# A minibinder against a helical surface of an Enterobacterales recombinase

The binder covers a largely hydrophobic surface on a recombinase family protein from Enterobacterales. Most of this surface is helical, with methionine, leucine and phenylalanine side chains set among polar ones, and a short strand lies at its edge.

Target sequence: MQYAYIRVSSSDQNTARQEEALLKAGFQPDKIYVEHASAKDTNRPELQKLLEQLRPGDTLLVHSIDRLCRNMMDMCAVTTRLREMGVTLIFLKEQLTFNAGTSNPMQELQLHMMSAFSQFERALLKERQAKCNTAMAIT

Starting binder, 88 residues: PSRFERVVEEFDRIAGRDPAAKREILRGLADNGTLRVLLIFMRDNLERLGGVMSRRDKRAKVRFLRLVIRYSENPEMRRRAREVLAMI

The predicted pose of the binder on its target:
């Protein structure tokens, strides 16, 4: 089955752009999950429901990385999980595909390249955490 | 070793000394969008952080960018790789 995950913020509730992008790319999702959450929200109940429904051979369609992932660490985690589940993930805007389920050298190399990015994102996250800890110490 | 050194090491392990294998691997990475995203993120990273990196990380990135320039059949990937290399 083809699933789509659409995320909109409280200030922009228009799903039509993301739905139109899916159709223009030639996809007709069998089910669409709509999340009302900001990019930074960790609480994603619709995403969790979707992940519970996915089965080997399914495809997950997302307009862009920022609709699904808060940072590169999230991206590495979700792509690894979906690959282990046998699910293909497609980001339309980036034209990026994570193919399901084969342990071939190409997919291992793809994962290593994503891990190189997650090292960068972890450095940024540590910088944010240090600022937070400093603010707490002052107060 | 740095994670980017591991990327280069894994590429070299798969491709060996075979130019055709190098082309095929880079074609696959271009087709699934990974190479494009990697090159965009490398550029954005250098712009945001001013190019600060270890000597080992710099060597690995330069080596990988030269592999893309030499062996990628995709003109956009070669152009992006040249742009990133010029920033290092």
């Amino acid at each position: 089955m083809q699933y789509a995950y659409i995320r909109v913020s409280s200030s922009d509730q228009n799903t039509a752009r993301q739905e139109e992008a899916l159709l223009k790319a030639g996809f007709q999702p069998d089910k669409i999950y709509v999340e009302h959450a900001s990019a930074k929200d960790t609480n994603r109940p619709e995403l969790q429901k979707l992940l519970e429904q996915l089965r080997p051979g399914d495809t997950l369609l997302v307009h862009s990385i920022d609709r699904l992932c808060r940072n590169m660490m999230d991206m590495c985690a979700v792509t690894t999980r979906l690959r282990e589940m046998g699910v293909t993930l497609i980001f339309l805007k980036e034209q990026l595909t994570f193919n399901a389920g084969t342990s071939n050298p190409m997919q291992e190399l793809q994962l290593h390249m994503m891990s190189a990015f997650s090292q960068f994102e972890r450095a940024l996250l540590k910088e944010r955490q240090a600022k937070c800890n400093t603010a707490m110490a002052i107060t | 070793p740095s994670r980017f050194e591991r990327v280069v090491e894994e590429f070299d392990r798969i491709a060996g000394r075979d130019p055709a294998a190098k082309r095929e691997i880079l074609r696959g990475l271009a087709d699934n969008g990974t190479l494009r995203v990697l090159l965009i993120f490398m550029r954005d990273n250098l712009e945001r952080l001013g190019g600060v990196m270890s000597r080992r990380d710099k060597r690995a990135k330069v080596r990988f960018l030269r592999l893309v320039i030499r062996y990628s059949e995709n003109p956009e990937m070669r152009r992006r790789a040249r742009e990133v290399l010029a920033m290092i």

At the start, binder helix 1 lies along the target from Pro105 to Gln119. Helix 2 meets target Met106, Met113 and Thr97, helix 3 runs from the strand across target Gln110 to Phe117 and Phe120, and helix 4 touches target Met113.

Every structure here, and every gain, loss or lack of change in binding, is a computed estimate and not a measurement. Each design is made from the working design, the best one so far, and compared with it.

## The surface around target Phe117 and Gln119

The binder is first altered by Arg3Gln, in helix 1, where the arginine rests against target Ala116 and Gln119. Its predicted grip on the target stays about as it was. The glutamine keeps both contacts and adds a hydrogen bond to Gln119, while binder Arg48 comes near the like charge of target Arg128. These effects may offset each other, and the substitution is not kept.

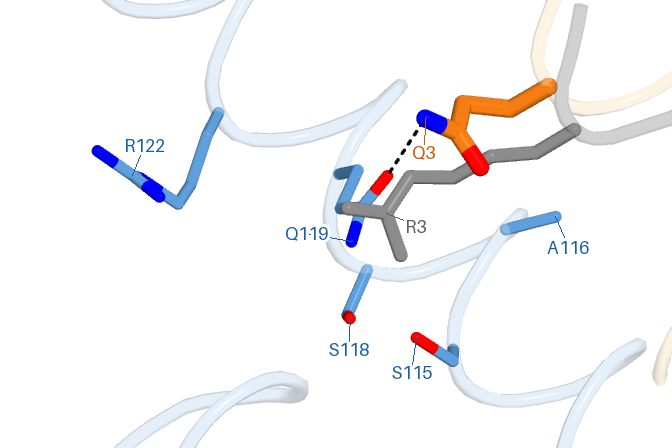
Arg3Gln near target Ala116 and Gln119, with the old side chain in gray, the new one in orange and target residues in blue. Only one of the repeated predictions is pictured each time, with dashes for its possible hydrogen bonds; some don't hold up in repeat predictions, and the text doesn't count them.

Phe41Tyr adds a hydroxyl to a helix 3 ring that lies against target Met72 and Phe117. In predicted binding, the variant is improved, and it becomes the working design. Tyr41 keeps Phe117 and trades Met72 for target Gln119, with which it forms a backbone hydrogen bond. Binder Ile14, Val37 and Met42 gain contacts with target Leu109, Met114 and Phe117 respectively, although binder Arg36 loses its hydrogen bond to the backbone of target Glu94. The benefit may come from this wider resettling as much as from the hydroxyl.

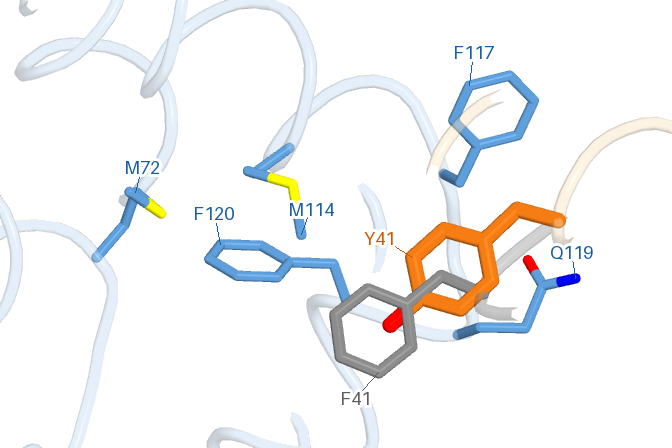
Phe41Tyr among target Met72, Phe117 and Gln119.

In the new working design, binder Arg3 touches target Ala116 and Gln129 and forms a salt bridge with Glu121. Should the binder carry Arg3Pro, its affinity is expected to fall sharply. Proline sits against target Ala116 and Gln119 without the salt bridge, and binder Phe4 and Val7 lose target Phe117 and His112. In this setting, nothing appears to make up for the lost charge pair and helix 1 packing.

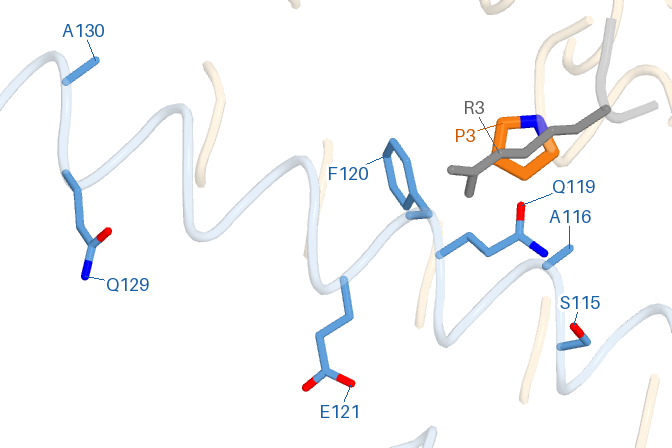
Arg3Pro near target Ala116, Gln119, Glu121 and Gln129.

Arg3Phe puts an aromatic ring in place of the same salt-bridging arginine. If it is made, the binder is predicted to bind far worse. The model finds no reliable placement for this variant, so there are no new contacts to interpret, though a phenylalanine could not pair with the charge of target Glu121.

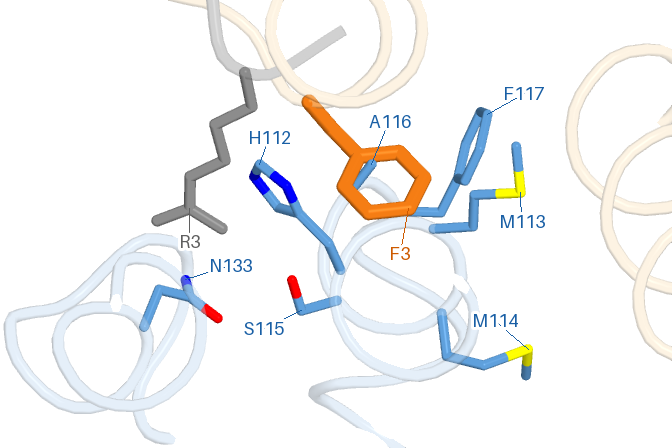
Arg3Phe laid onto the working design's pose, near target Met113, Ala116 and Phe117.

The next design combines Phe4Met, Arg6Tyr and Arg36Phe. Binder Phe4 lies against target Phe117, while Arg6 and Arg36 only graze target His112 and Gln95. With these substitutions, the modelled complex seems much more loosely bound. Its arrangement is too uncertain to read, and the loss cannot be assigned to any one change.

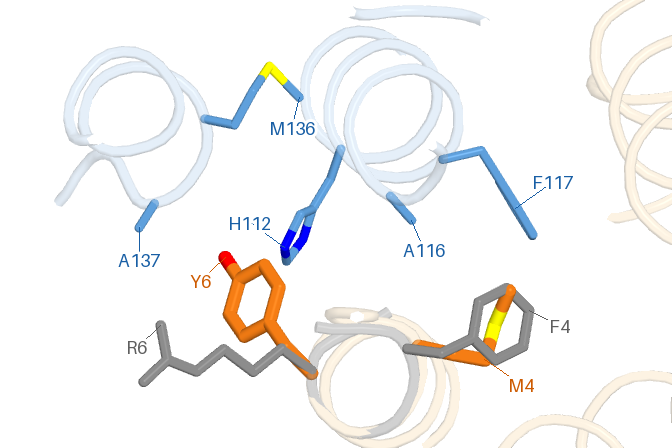
Arg6Tyr and Phe4Met laid onto the working design's pose, near target His112, Ala116 and Phe117.

## Target Leu109 and the strand edge

Ile14Phe enlarges a helix 1 residue that covers target Pro105 and Leu109. Applied to this binder, it is predicted to be detrimental to binding. The ring meets the same residues, so the contacts do not explain the decline.

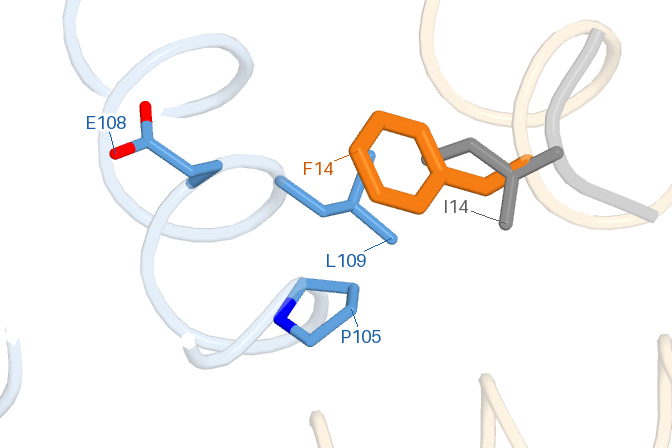
Ile14Phe beside target Pro105, Glu108 and Leu109, with the old binder laid onto the new pose.

The binder is next altered by Glu10Trp, Ile25Gln and Asn32Leu. Its Glu10 touches target Leu109 near the like charge of Glu108, its Ile25 meets target Met106, and its Asn32 shares a backbone hydrogen bond with target Thr97. The predicted grip is greatly loosened. Trp10 adds a hydrogen bond to target His112, Gln25 shifts to target Leu109, and Leu32 keeps the backbone bond while reaching target Met106 and Gln110. However, binder Ile14 loses target Pro105 and Leu109. That loss, or a polar glutamine on a hydrophobic patch, may outweigh the gains, but the substitutions cannot be separated.

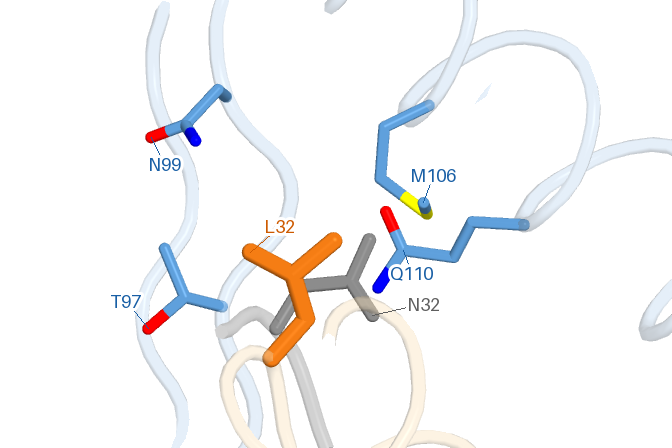
Asn32Leu near target Thr97, Met106 and Gln110.

Val37Tyr replaces a small helix 3 side chain that touches target Met114. Binding-wise, the variant is predicted to be impaired. The tyrosine keeps Met114 and also reaches target Ile65, Glu94 and Phe117, while binder Ile14 comes away from target Leu109. The larger ring may shift the binder enough to cancel the value of its extra contacts.

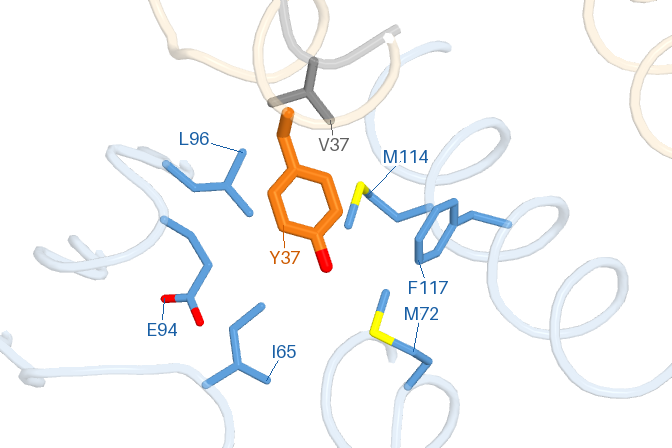
Val37Tyr among target Ile65, Glu94, Met114 and Phe117.

## Target Glu121 and the hydrophobic centre

Arg3Glu reverses the charge of the binder residue that touches target Ala116 and Gln129 and pairs with Glu121. Should the binder carry it, its computed affinity will drop steeply. The glutamate lies against target Ala116 and Gln119, the salt bridge is gone, and binder Phe4, Ile14 and Val37 all lose hydrophobic contacts. Losing the charge pair with little in return is a plausible cause.

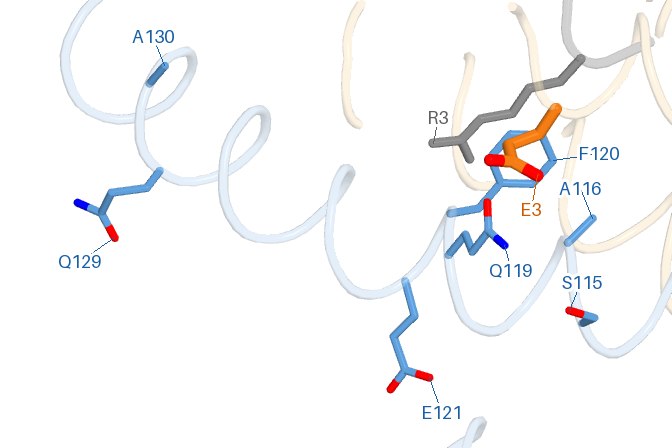
Arg3Glu near target Ala116, Gln119, Glu121 and Gln129.

Arg3Pro now comes together with Leu38Ile and Leu46Met. Binder Arg3 pairs with target Glu121, Leu38 rests on target Met113 and Phe117, and Leu46 has no lasting contact with the target. If all three substitutions are made, the binder is predicted to bind better, and this becomes the working design.

Pro3 meets target Ala116, Gln119 and Phe120, Ile38 adds target Met114, and Met46 still has no stable partner on the target. Binder Phe4 gains target Phe120, and binder Tyr41 now hydrogen-bonds to target Glu121. Since Arg3Pro alone does badly, one or both of its companions must change its setting, perhaps by reseating helix 3 so that the tyrosine takes over as the partner of Glu121.

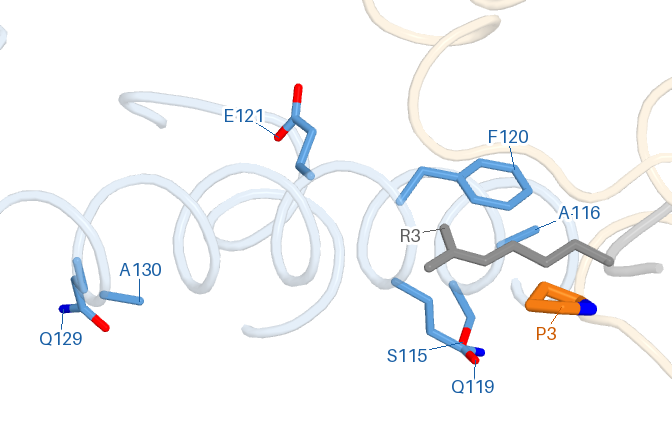
Arg3Pro near target Ala116, Gln119, Phe120 and Glu121.

## Target Gln110 and Thr97

Thr34Tyr changes a helix 3 residue that nestles against target Gln110 and hydrogen-bonds to it. With this substitution, the computed complex seems far more loosely bound. No dependable pose emerges. A likely reading is that the site suits a short hydroxyl-bearing side chain, and that tyrosine is too bulky and holds its hydroxyl too far out.

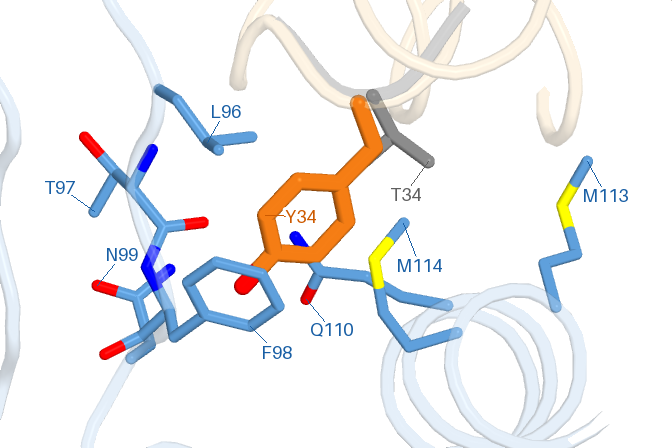
Thr34Tyr laid onto the working design's pose, near target Leu96, Gln110 and Met113.

Asn32His alters the helix 2 residue whose backbone bonds to that of target Thr97. It is predicted to be strongly detrimental to binding. The binder's position becomes uncertain, leaving the cause unclear. Histidine has the same backbone groups, so its ring may disturb the local shape that presents them to the strand.

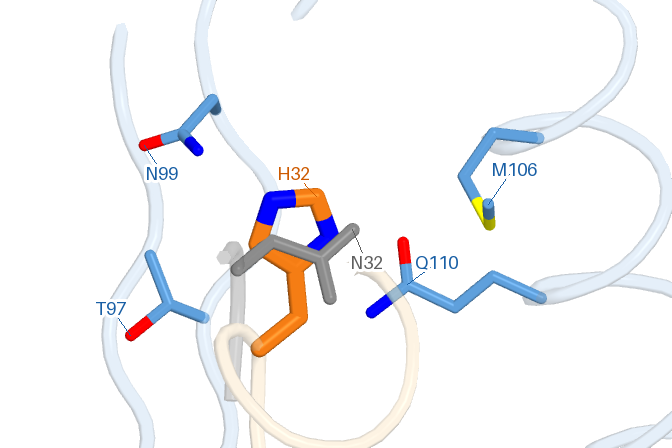
Asn32His near target Thr97, Asn99 and Gln110.

## Helices 3 and 1 along the target's helical face

Tyr41Ala removes the binder ring that lies against target Met72, Phe117 and Glu121, along with its hydrogen bond to Glu121. The predicted grip is thereby loosened. Alanine retains only Phe117, and binder Pro3 and Phe4 both lose target Phe120. The tyrosine thus seems to support the seating of helix 1 as well as filling its own site.

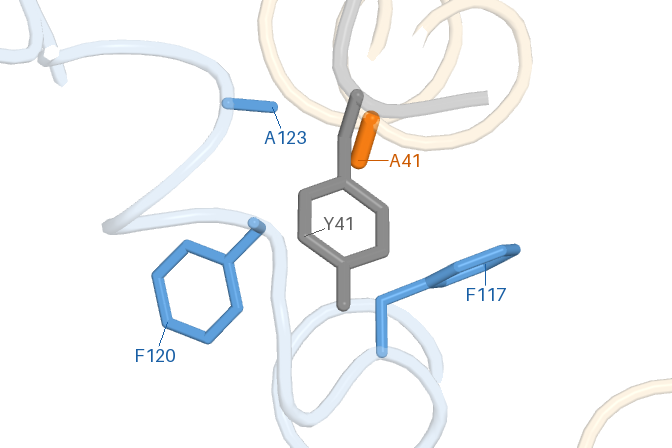
Tyr41Ala near target Phe117, Phe120 and Ala123, with the old binder laid onto the new pose.

Another design joins Tyr41Phe with Val52Leu and Met53Phe. Binder Tyr41 bonds to target Glu121, Val52 touches target Phe120, Ala123 and Leu124, and Met53, in the following loop, touches Phe120. In predicted binding, this variant is severely impaired. Phe41 keeps the ring contacts and adds Phe120 but cannot make the hydrogen bond. Leu52 trades Phe120 for target Glu127, and Phe53 adds Ala123. The missing hydroxyl fits the earlier preference for tyrosine, though the two larger side chains may share the blame.

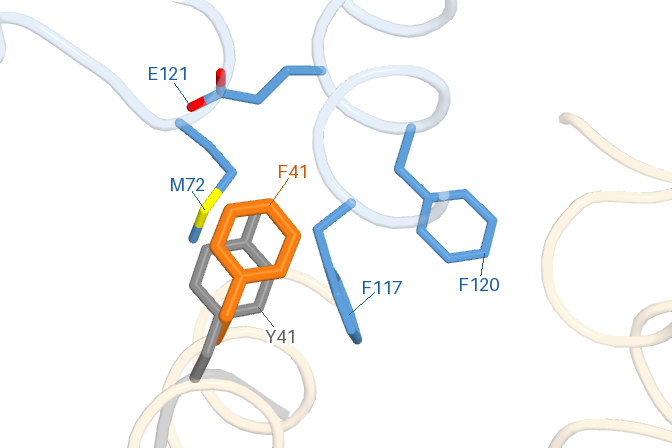
Tyr41Phe among target Met72, Phe117, Phe120 and Glu121.

Glu10Asp shortens a helix 1 side chain that now lies on target Leu109 and His112 and hydrogen-bonds to the histidine. Should the binder carry it, its affinity is expected to fall a long way. Aspartate keeps the hydrogen bond but loses the packing. Farther off, binder Phe4 leaves target Phe120, and binder Tyr41 loses its bond to target Glu121. As the charge is unchanged, glutamate's extra reach is probably what matters.

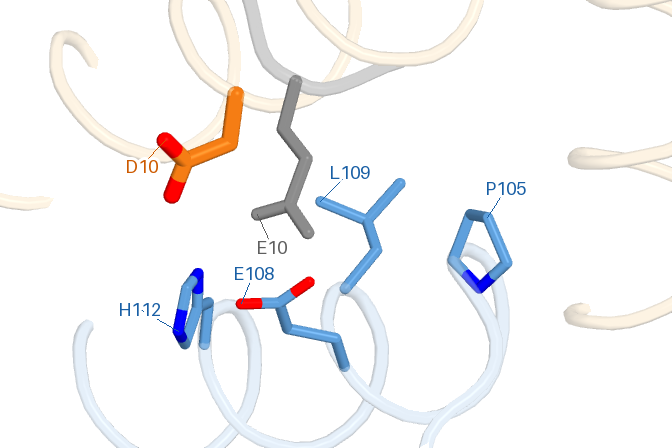
Glu10Asp beside target Glu108, Leu109 and His112.

Arg6Gln, Gly28Asn and Tyr41Phe come next. Binder Arg6 has no consistent target contact, Gly28 just brushes target Met106, and Tyr41 sits against target Met72, Phe117 and Glu121. If these substitutions are made, the binder is predicted to bind much worse. Gln6 stays free of the target and Asn28 settles on Met106, but Phe41 keeps only Phe117, and binder Val52 loses target Phe120 and Leu124. Loss of the hydroxyl is again a reasonable suspect, although this design does not isolate it.

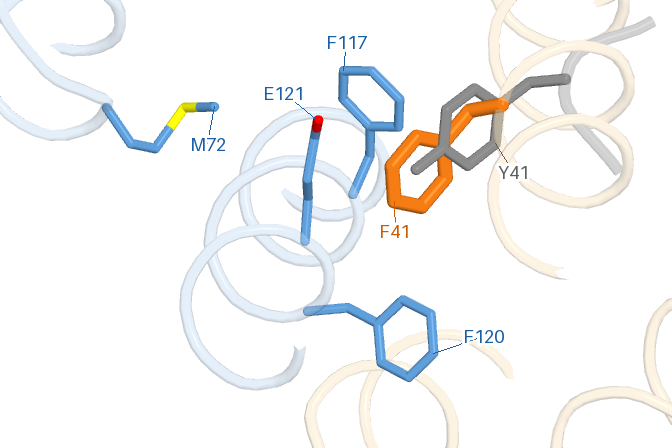
Tyr41Phe with target Met72, Phe117, Phe120 and Glu121.

Glu10Ser, Val52Ile and Met53Gln change widely separated parts of the interface. Binder Glu10 lies on target Leu109 and His112, Val52 on target Phe120, Ala123 and Leu124, and Met53 on Phe120. With these substitutions, the modelled complex seems more loosely bound. Ser10 keeps only the hydrogen bond to His112, and Ile52 preserves the valine's contacts. Gln53 and binder Phe4 both lose Phe120. Reduced cover of Leu109, Phe120 or both could account for the decline.

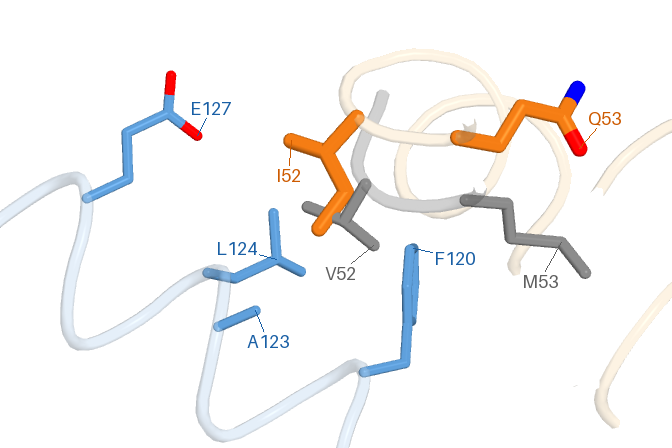
Val52Ile and Met53Gln near target Phe120, Ala123, Leu124 and Glu127.

## Helix 2 against target Met106

Ile25Val trims a binder side chain that only skims target Met106 and Leu109. Applied to this binder, it is predicted to be beneficial for binding, and it is kept. Valine rests more fully on Met106, and binder Ile14 regains Leu109. Binder Arg48 forms a salt bridge with target Glu121, and binder Leu49 moves from target Phe117 to Glu121. The smaller hydrophobic residue may let the helices settle more closely against the target.

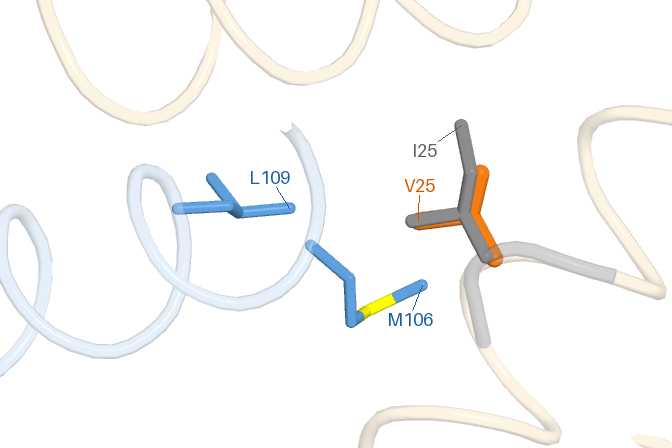
Ile25Val beside target Met106 and Leu109.

## The interface as a whole

The best design overall carries Arg3Pro, Ile25Val, Leu38Ile, Phe41Tyr and Leu46Met. It is predicted to bind far better than the starting binder, and its interface is modelled with confidence.

Final sequence: PSPFERVVEEFDRIAGRDPAAKREVLRGLADNGTLRVILIYMRDNMERLGGVMSRRDKRAKVRFLRLVIRYSENPEMRRRAREVLAMI

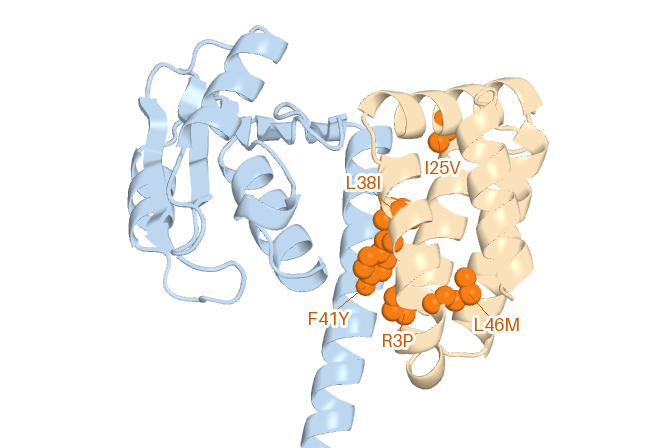
The final complex, with the target in pale blue, the binder in pale orange and side chains that differ from the start as orange spheres.

The predictions favor a closely fitted hydrophobic face. Binder Phe11, Ile14, Val25 and Leu29 cover the patch formed by target Pro105, Met106 and Leu109. Binder Val7, Leu29, Ile38 and Phe64 surround target Met113, while binder Phe4, Tyr41, Met42, Leu49, Val52 and Met53 cover the region of target Phe117 and Phe120. Compact, branched side chains are preferred at binder positions 14, 25 and 37, and aromatic rings at 14 or 37 do worse even when they keep or add contacts.

They also favor polar groups with a particular reach: binder Tyr41 for target Glu121, binder Glu10 across target Leu109 and His112, binder Thr34 for target Gln110, and binder Asn32 where the backbone meets target Thr97. Changes to avoid include removing the ring or hydroxyl at binder position 41, shortening position 10, and placing rings at 32 or 34. At binder position 3 the preference depends on context: replacing a salt-bridged arginine on its own is costly, and proline is favored only in the company of Ile38 and Met46, where target Glu121 has another partner.